Biochemist: A lone tyrosine sits among the leucines of this largely helical site on a helix-turn-helix domain-containing protein. The binder is an antibody Fv, numbered sequentially along each chain.

Target: MEIISISVKVFDTLAKRVEDIEEKAERLYRRQEDLGLKKWLDNQDVCEILDITKRTLQSYREKGLLPYSRIEHKIRYKQEDVQKLLQSSAHQSKKM

Starting design: VH: EVQLVQSGAEVKKPGASVKVSCKASGYTLFSRWIHWVRQAPGQGLEWIGGIHSGYGLRVYRRKFQGRVTMTADTSTSTVYMELSSLRSEDTAVYYCARQSRHKYLDVWGQGTLVTVSS VL: DVQVTQSPSSLSASVGDRVTITCRSSQSLLELFESYDFSWYLHKPGKAPQLLIYETSKRASGVPDRFSGSGSGTDFTLTISSLQPEDFATYYCMQSFLMMSTFGQGTKVEIK

Predicted complex (target, then binder):
Amino acid sequence: MEIISISVKVFDTLAKRVEDIEEKAERLYRRQEDLGLKKWLDNQDVCEILDITKRTLQSYREKGLLPYSRIEHKIRYKQEDVQKLLQSSAHQSKKM
Amino acid sequence: EVQLVQSGAEVKKPGASVKVSCKASGYTLFSRWIHWVRQAPGQGLEWIGGIHSGYGLRVYRRKFQGRVTMTADTSTSTVYMELSSLRSEDTAVYYCARQSRHKYLDVWGQGTLVTVSS
Amino acid sequence: DVQVTQSPSSLSASVGDRVTITCRSSQSLLELFESYDFSWYLHKPGKAPQLLIYETSKRASGVPDRFSGSGSGTDFTLTISSLQPEDFATYYCMQSFLMMSTFGQGTKVEIK
């Protein structure tokens, strides 16, 4: 009984904060979608896409065949760079 | 069982477009590459391109770049290949094929005959 | 520029014959990418192509022991040790790397 009656104002405050968090999360999601942010891929994603081992993927990094970034000490790849690698191998004559 | 079932034969005039469908069953469509390969009468197999619907990636052979578009509808587990500006040389049987995890084509559709005649 | 050259373009043989088909790929991209596969397909008119050999020498499920593959570097071979009536078909090699696939021109194996 006491637990329920004490929480009316606290409950409304918590509900409002949950709504604010949900609205903020939705705005961030829409902003990401609107900006057309390129997907960041990890090592496993690239290995699955290219059907290669992690050792081969390391070789691609060392040879400069696939650009990468370190984000929070983890290796990440832009999907557009993977697309460029794939399409450049199919054309073979485009070096730009 | 993994299967790829293609749409039926098409007859087209030069300059038209054709859209061939390839419906996958028995596996998750977006988990693998789907390739398109054709064979014109009296000719060998010719790779056209591929699509990975899970990552939204597409690769087309240079010869077909600008005339081919590959799309997917994951809700119906179907991949499409559209070839535009058709010529008589595009008369062929068109196959879709699934790529294995080792870069070979392990499951093939039954083929779709596309005939381009004036 | 990756090219796959297959030979012969055709051959005539009798049941029981040993048949050898070869493919050669260009070398310019193989060392760069370090990851490629070489496979062999059987194709009969009115049917979809059928995988015979993958990873150079591994037989696909249900493929008879008379089919064998070998090769290294840029030269690859399919051997049929004792040709059977159902083996008269067109054979293709395929090289794939970075999702690009290149077929050889094909070898039509005909009954003598």

Structural biologist: However plausible they seem, these structures and binding effects are computed, not measured. I label binder residues heavy-chain or light-chain; unlabelled ones are the target's.

Biochemist: Heavy-chain Y55 touches L41, D45, E48, I49 and Q79, while heavy-chain L57 lies against I49, Q79 and Q83. How does heavy-chain Y55→N/L57→K affect the bound state?

Structural biologist: It is predicted to be greatly destabilised, so the starting design stays. No reliable pose emerges. A charge beside hydrophobic I49 may be costly, but the mutations aren't separated.

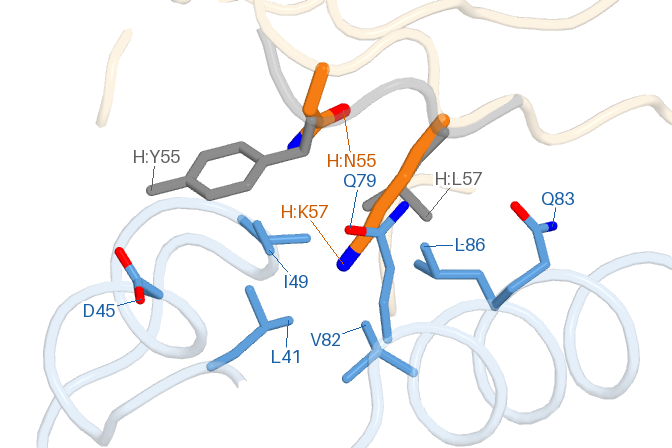
Heavy-chain Y55→N/L57→K overlaid on the earlier pose near I49 and Q79, with old side chains gray, new ones orange and target residues blue. Throughout, dashed lines are the polar contacts of just the one model drawn; some don't hold up in repeat predictions, and the text doesn't count them.

Biochemist: Heavy-chain F30 has no lasting contact, and light-chain M100 touches A90. Does heavy-chain F30→Q/light-chain M100→Y hold on more tightly?

Structural biologist: By prediction, yes, and it becomes the running best. The tyrosine spans S89, A90 and Q92, while the glutamine stays unengaged. The broader ring plausibly helps, though either mutation could contribute.

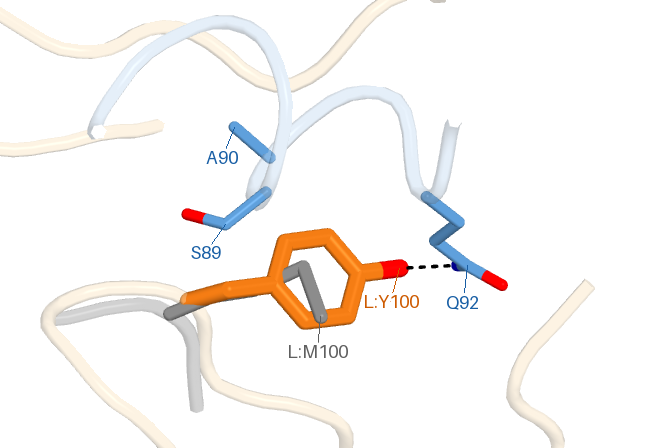
Light-chain M100→Y with target S89, A90 and Q92.

Biochemist: Heavy-chain W33 hydrogen-bonds to the I49 backbone and rests on L86; heavy-chain R58's backbone bonds to Q83. Is heavy-chain W33→S/R58→T the better binder?

Structural biologist: No, predicted worse. Threonine keeps the backbone bond, but serine loses both tryptophan contacts, making the missing indole the likelier cause.

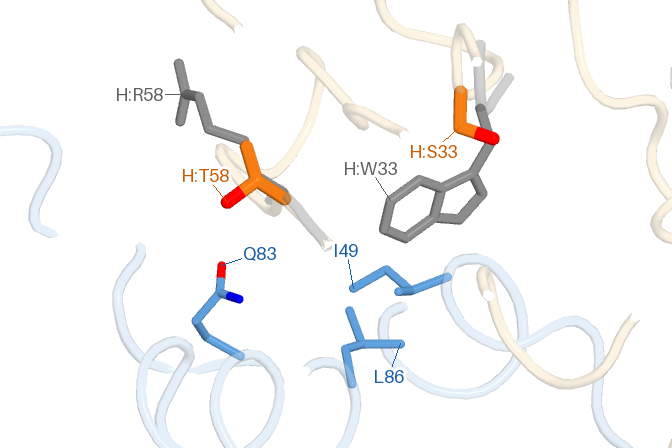
Heavy-chain W33→S/R58→T with target I49, Q83 and L86.

Biochemist: Heavy-chain W33→A/L57→F replaces that tryptophan and the leucine touching I49, Q79, Q83 and now L86. Helps, hurts, or neutral?

Structural biologist: It hurts predicted binding. Phenylalanine adds V82, but alanine makes no steady contact, and heavy-chain Y55 loses D45. Extra packing nearby apparently cannot replace the indole.

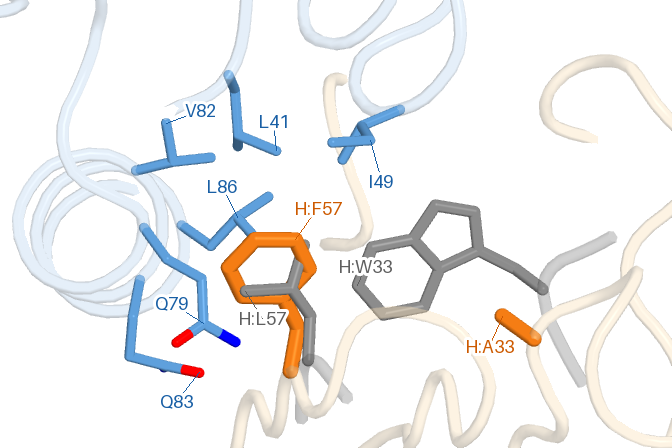
Heavy-chain W33→A/L57→F with target I49, V82 and L86.

Biochemist: Heavy-chain Y55 hydrogen-bonds to D45 and E48; heavy-chain K103 salt-bridges D51 and bonds to the L50 and D51 backbones. How does heavy-chain Y55→F/K103→R compare with the running best?

Structural biologist: It is predicted to bind much the same, and isn't kept. Phenylalanine preserves the packing and arginine the salt bridge, suggesting that the lost hydroxyl bonds are dispensable.

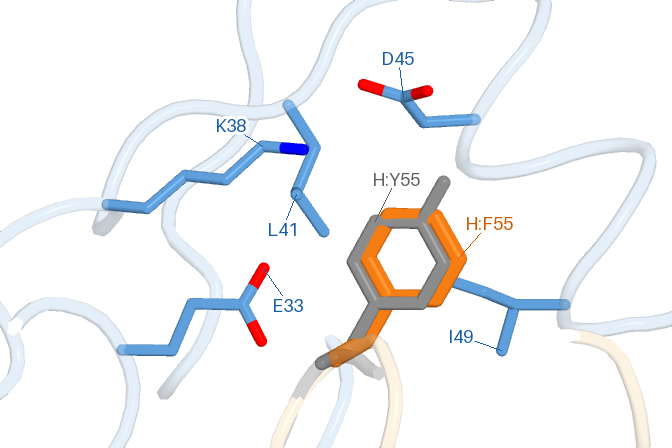
Heavy-chain Y55→F near target L41, D45 and I49, with the old binder overlaid on the new pose.

Biochemist: Light-chain S28 has no stable contact, while light-chain M99 meets L50 and L86. Does light-chain S28→W/M99→Y damage the interface?

Structural biologist: Yes, modelled binding likely suffers. Tryptophan reaches Q92, and tyrosine keeps L86 but loses L50. A rigid ring may fit poorly by those leucines, although the tryptophan could share the blame.

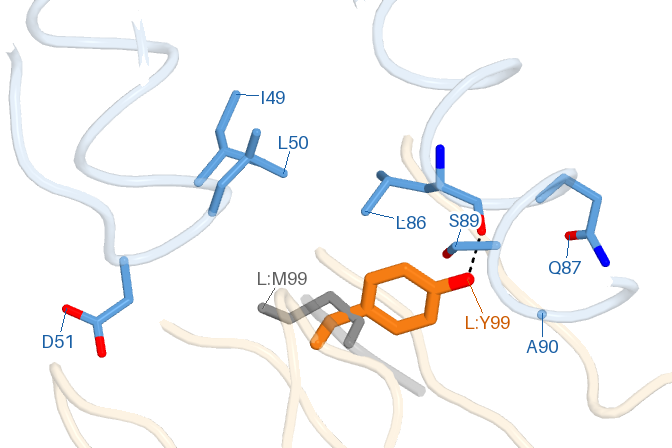
Light-chain M99→Y with target L50 and L86.

Biochemist: Heavy-chain Y55→F/light-chain F33→L again removes the hydroxyl bonded to D45 and E48, along with a phenylalanine whose backbone bonds to Y60. What happens to the bound state?

Structural biologist: It is destabilised in the prediction. The leucine loses Y60, and neighbouring contacts with K63 and L50 disappear. Since heavy-chain Y55→F is tolerated in another pairing, I suspect the light-chain ring supports its loop.

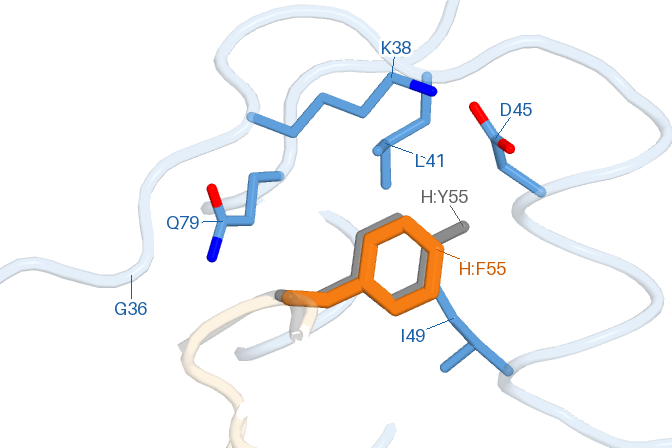
Heavy-chain Y55→F near target L41, I49 and Q79, with the old binder overlaid on the new pose.

Biochemist: Heavy-chain Y55→S/light-chain E31→Q removes the ring covering L41, D45 and I49, and changes a residue whose backbone bonds to K63. Does it grip more tightly?

Structural biologist: Seemingly not; its predicted grip stays similar, so the running best stands. Serine keeps only the backbone bond to Q79, and glutamine grazes K63. Heavy-chain W33 and H52 gain packing against I49, perhaps compensating.

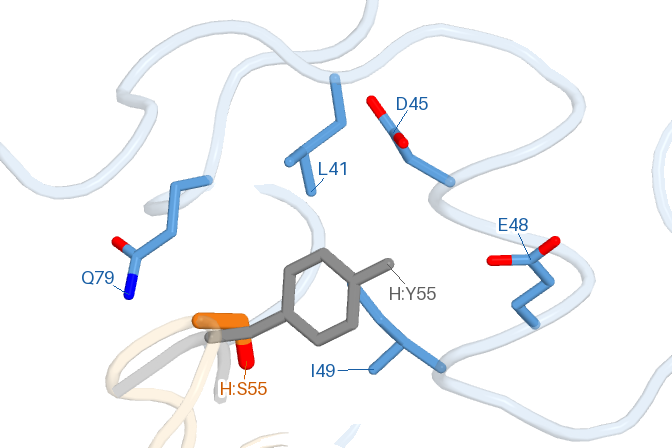
Heavy-chain Y55→S with target L41, D45, I49 and Q79.

Biochemist: Heavy-chain K103 pairs with D51, and light-chain L32 leans on L65. Is heavy-chain K103→V/light-chain L32→D the better binder?

Structural biologist: No, predicted comparable, and not carried forward. The salt bridge goes, but valine's backbone bonds to D51 and aspartate's to K63. Light-chain F33 now covers Y60 and L65, possibly offsetting the losses.

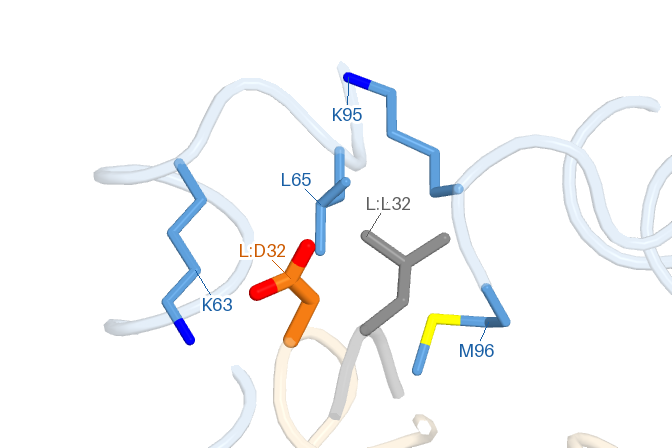
Light-chain L32→D with target K63 and L65.

Biochemist: Light-chain M99 touches L50 and L86, whereas light-chain T102 has no regular target partner. How do you rate light-chain M99→V/T102→Q?

Structural biologist: It helps predicted binding and becomes the running best. Valine touches only L86, and glutamine nothing consistently. Heavy-chain W33 gains packing against I49, and heavy-chain H102 engages D51. A compact side chain may let neighbours settle, but neither mutation is tested alone.

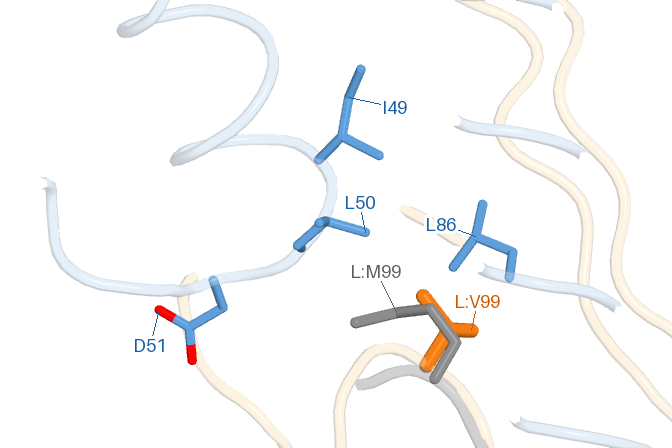
Light-chain M99→V with target I49, L50, D51 and L86.

Biochemist: Heavy-chain W33 now lies against both I49 and L86, and heavy-chain G56's backbone bonds to Q79. Describe how heavy-chain W33→E/G56→Q binds.

Structural biologist: Far more weakly than the running best, by prediction. Glutamine retains the Q79 bond, but glutamate loses the tryptophan's contacts. A carboxylate probably suits this spot badly, since it neither covers hydrophobic side chains nor donates a hydrogen bond to a backbone carbonyl.

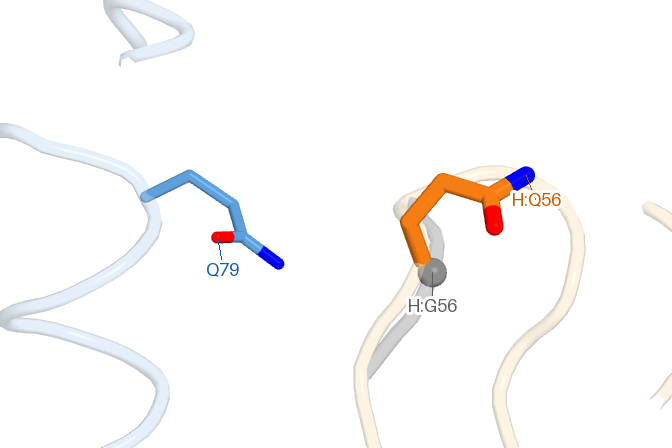
Heavy-chain G56→Q with target Q79.

Biochemist: Heavy-chain V59 touches L86 and Q87; light-chain F33 bonds to Y60 and now contacts S89 and M96. Does heavy-chain V59→D/light-chain F33→Y damage the interface?

Structural biologist: No, computed binding likely holds, though the running best stays. The pose shifts: aspartate hydrogen-bonds to Q92, and tyrosine to S89, H91 and the A90 backbone. These bonds may merely repay lost packing and the cost of shedding water.

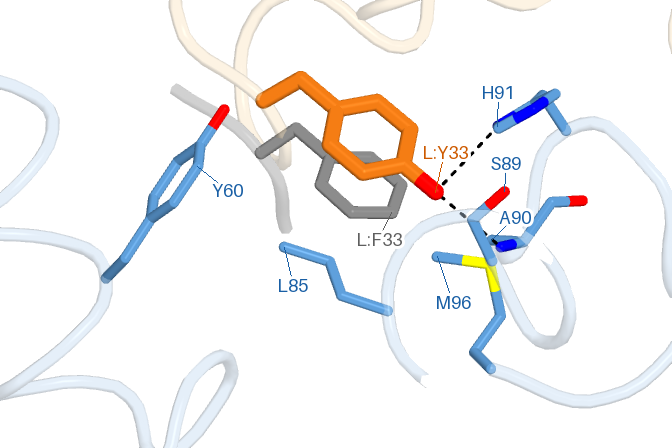
Light-chain F33→Y with target Y60, S89, A90 and H91.

Biochemist: Heavy-chain W33→I/Y55→I replaces two rings that share I49 and reach L86 and L41 respectively. How would you characterise the bound state?

Structural biologist: Destabilised, as modelled. Heavy-chain I33 only brushes I49, while heavy-chain I55 still meets L41, I49 and Q79. Hydrophobicity alone seems no substitute for tryptophan's reach and hydrogen bond.

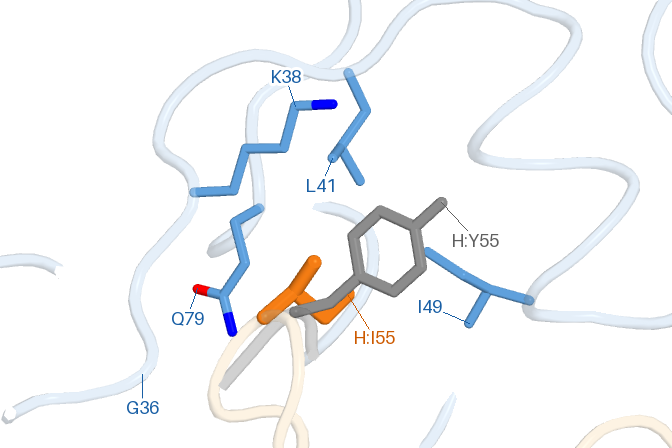
Heavy-chain Y55→I near target L41, I49 and Q79, with the old binder overlaid on the new pose.

Biochemist: Light-chain F97 skims S89, and light-chain L98 nestles against L50, Y60 and L85. Does light-chain F97→S/L98→V hold on more tightly?

Structural biologist: Seemingly not; its predicted grip loosens. Serine has no lasting contact, and valine keeps only L50. It is probably too short for this hydrophobic patch, though losing the phenylalanine may also disturb the loop.

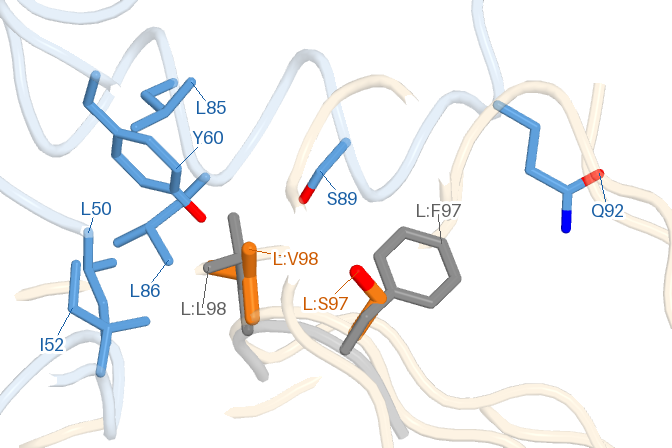
Light-chain F97→S/L98→V with target L50, Y60, L85 and S89.

Biochemist: Heavy-chain R101 hardly reaches D51; light-chain E34 hydrogen-bonds to S59 and salt-bridges K63. Is heavy-chain R101→L/light-chain E34→R the better binder?

Structural biologist: No, predicted comparable, and not kept. Leucine remains marginal at D51, while the new arginine loses both interactions and puts positive charge near K63. The contacts don't explain this tolerance.

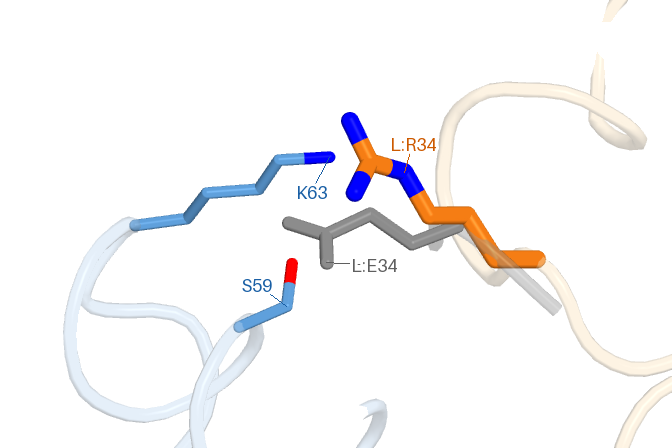
Light-chain E34→R with target S59 and K63.

Biochemist: Light-chain L98 covers L50, Y60 and L85, and light-chain Y100 covers A90 and Q92. Rate light-chain L98→N/Y100→E.

Structural biologist: It hurts, according to the prediction. Asparagine keeps L50 and hydrogen-bonds to Y60 but loses L85; glutamate keeps only A90. Reduced nonpolar packing at either position could be responsible.

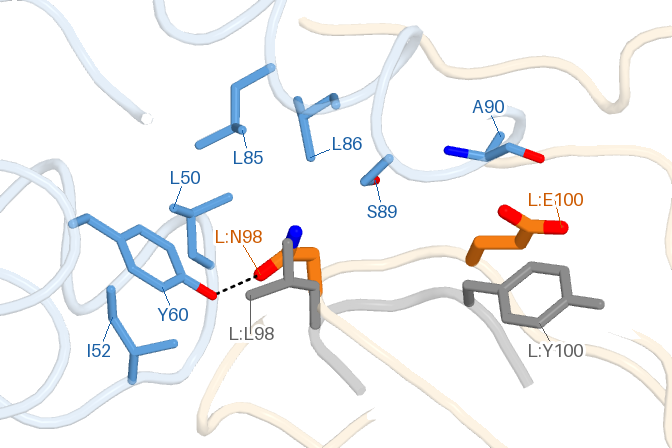
Light-chain L98→N/Y100→E with target L50, Y60, L85 and A90.

Biochemist: Which design comes out best overall?

Structural biologist: The one carrying heavy-chain F30→Q and light-chain M99→V/M100→Y/T102→Q. It is predicted to bind better than the start, with a confidently modelled interface.

Its sequence: VH: EVQLVQSGAEVKKPGASVKVSCKASGYTLQSRWIHWVRQAPGQGLEWIGGIHSGYGLRVYRRKFQGRVTMTADTSTSTVYMELSSLRSEDTAVYYCARQSRHKYLDVWGQGTLVTVSS VL: DVQVTQSPSSLSASVGDRVTITCRSSQSLLELFESYDFSWYLHKPGKAPQLLIYETSKRASGVPDRFSGSGSGTDFTLTISSLQPEDFATYYCMQSFLVYSQFGQGTKVEIK

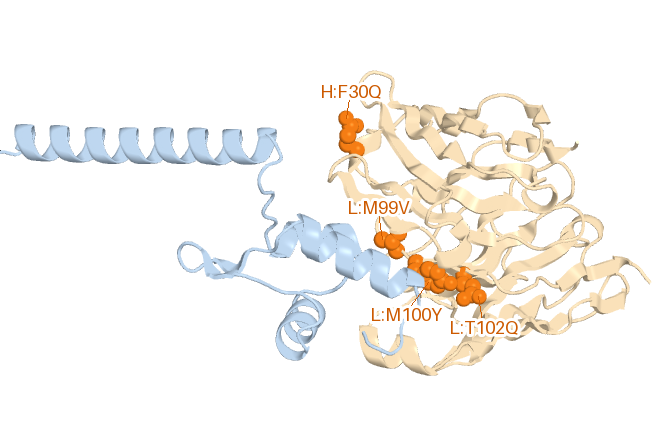
The whole final complex, target pale blue and binder pale orange, with side chains that differ from the start as orange spheres.

Biochemist: So what does this target want from a binder?

Structural biologist: The predictions favor well-fitted hydrophobic packing. The clearest case is heavy-chain W33, covering I49 and L86 while bonding to the target's backbone. They also favor leucine at light-chain 98 against L50, Y60 and L85, a nonpolar residue at heavy-chain 57, compact valine at light-chain 99, and aromatic rings at light-chain 33 and 100. Because the mutations come in pairs, these preferences are inferences.

The salt bridges to D51 and K63 look negotiable, as does the heavy-chain Y55 ring. The changes to avoid are replacing heavy-chain W33, putting a charge at heavy-chain 57, making light-chain 98 shorter or polar, and crowding light-chain 99 with a ring.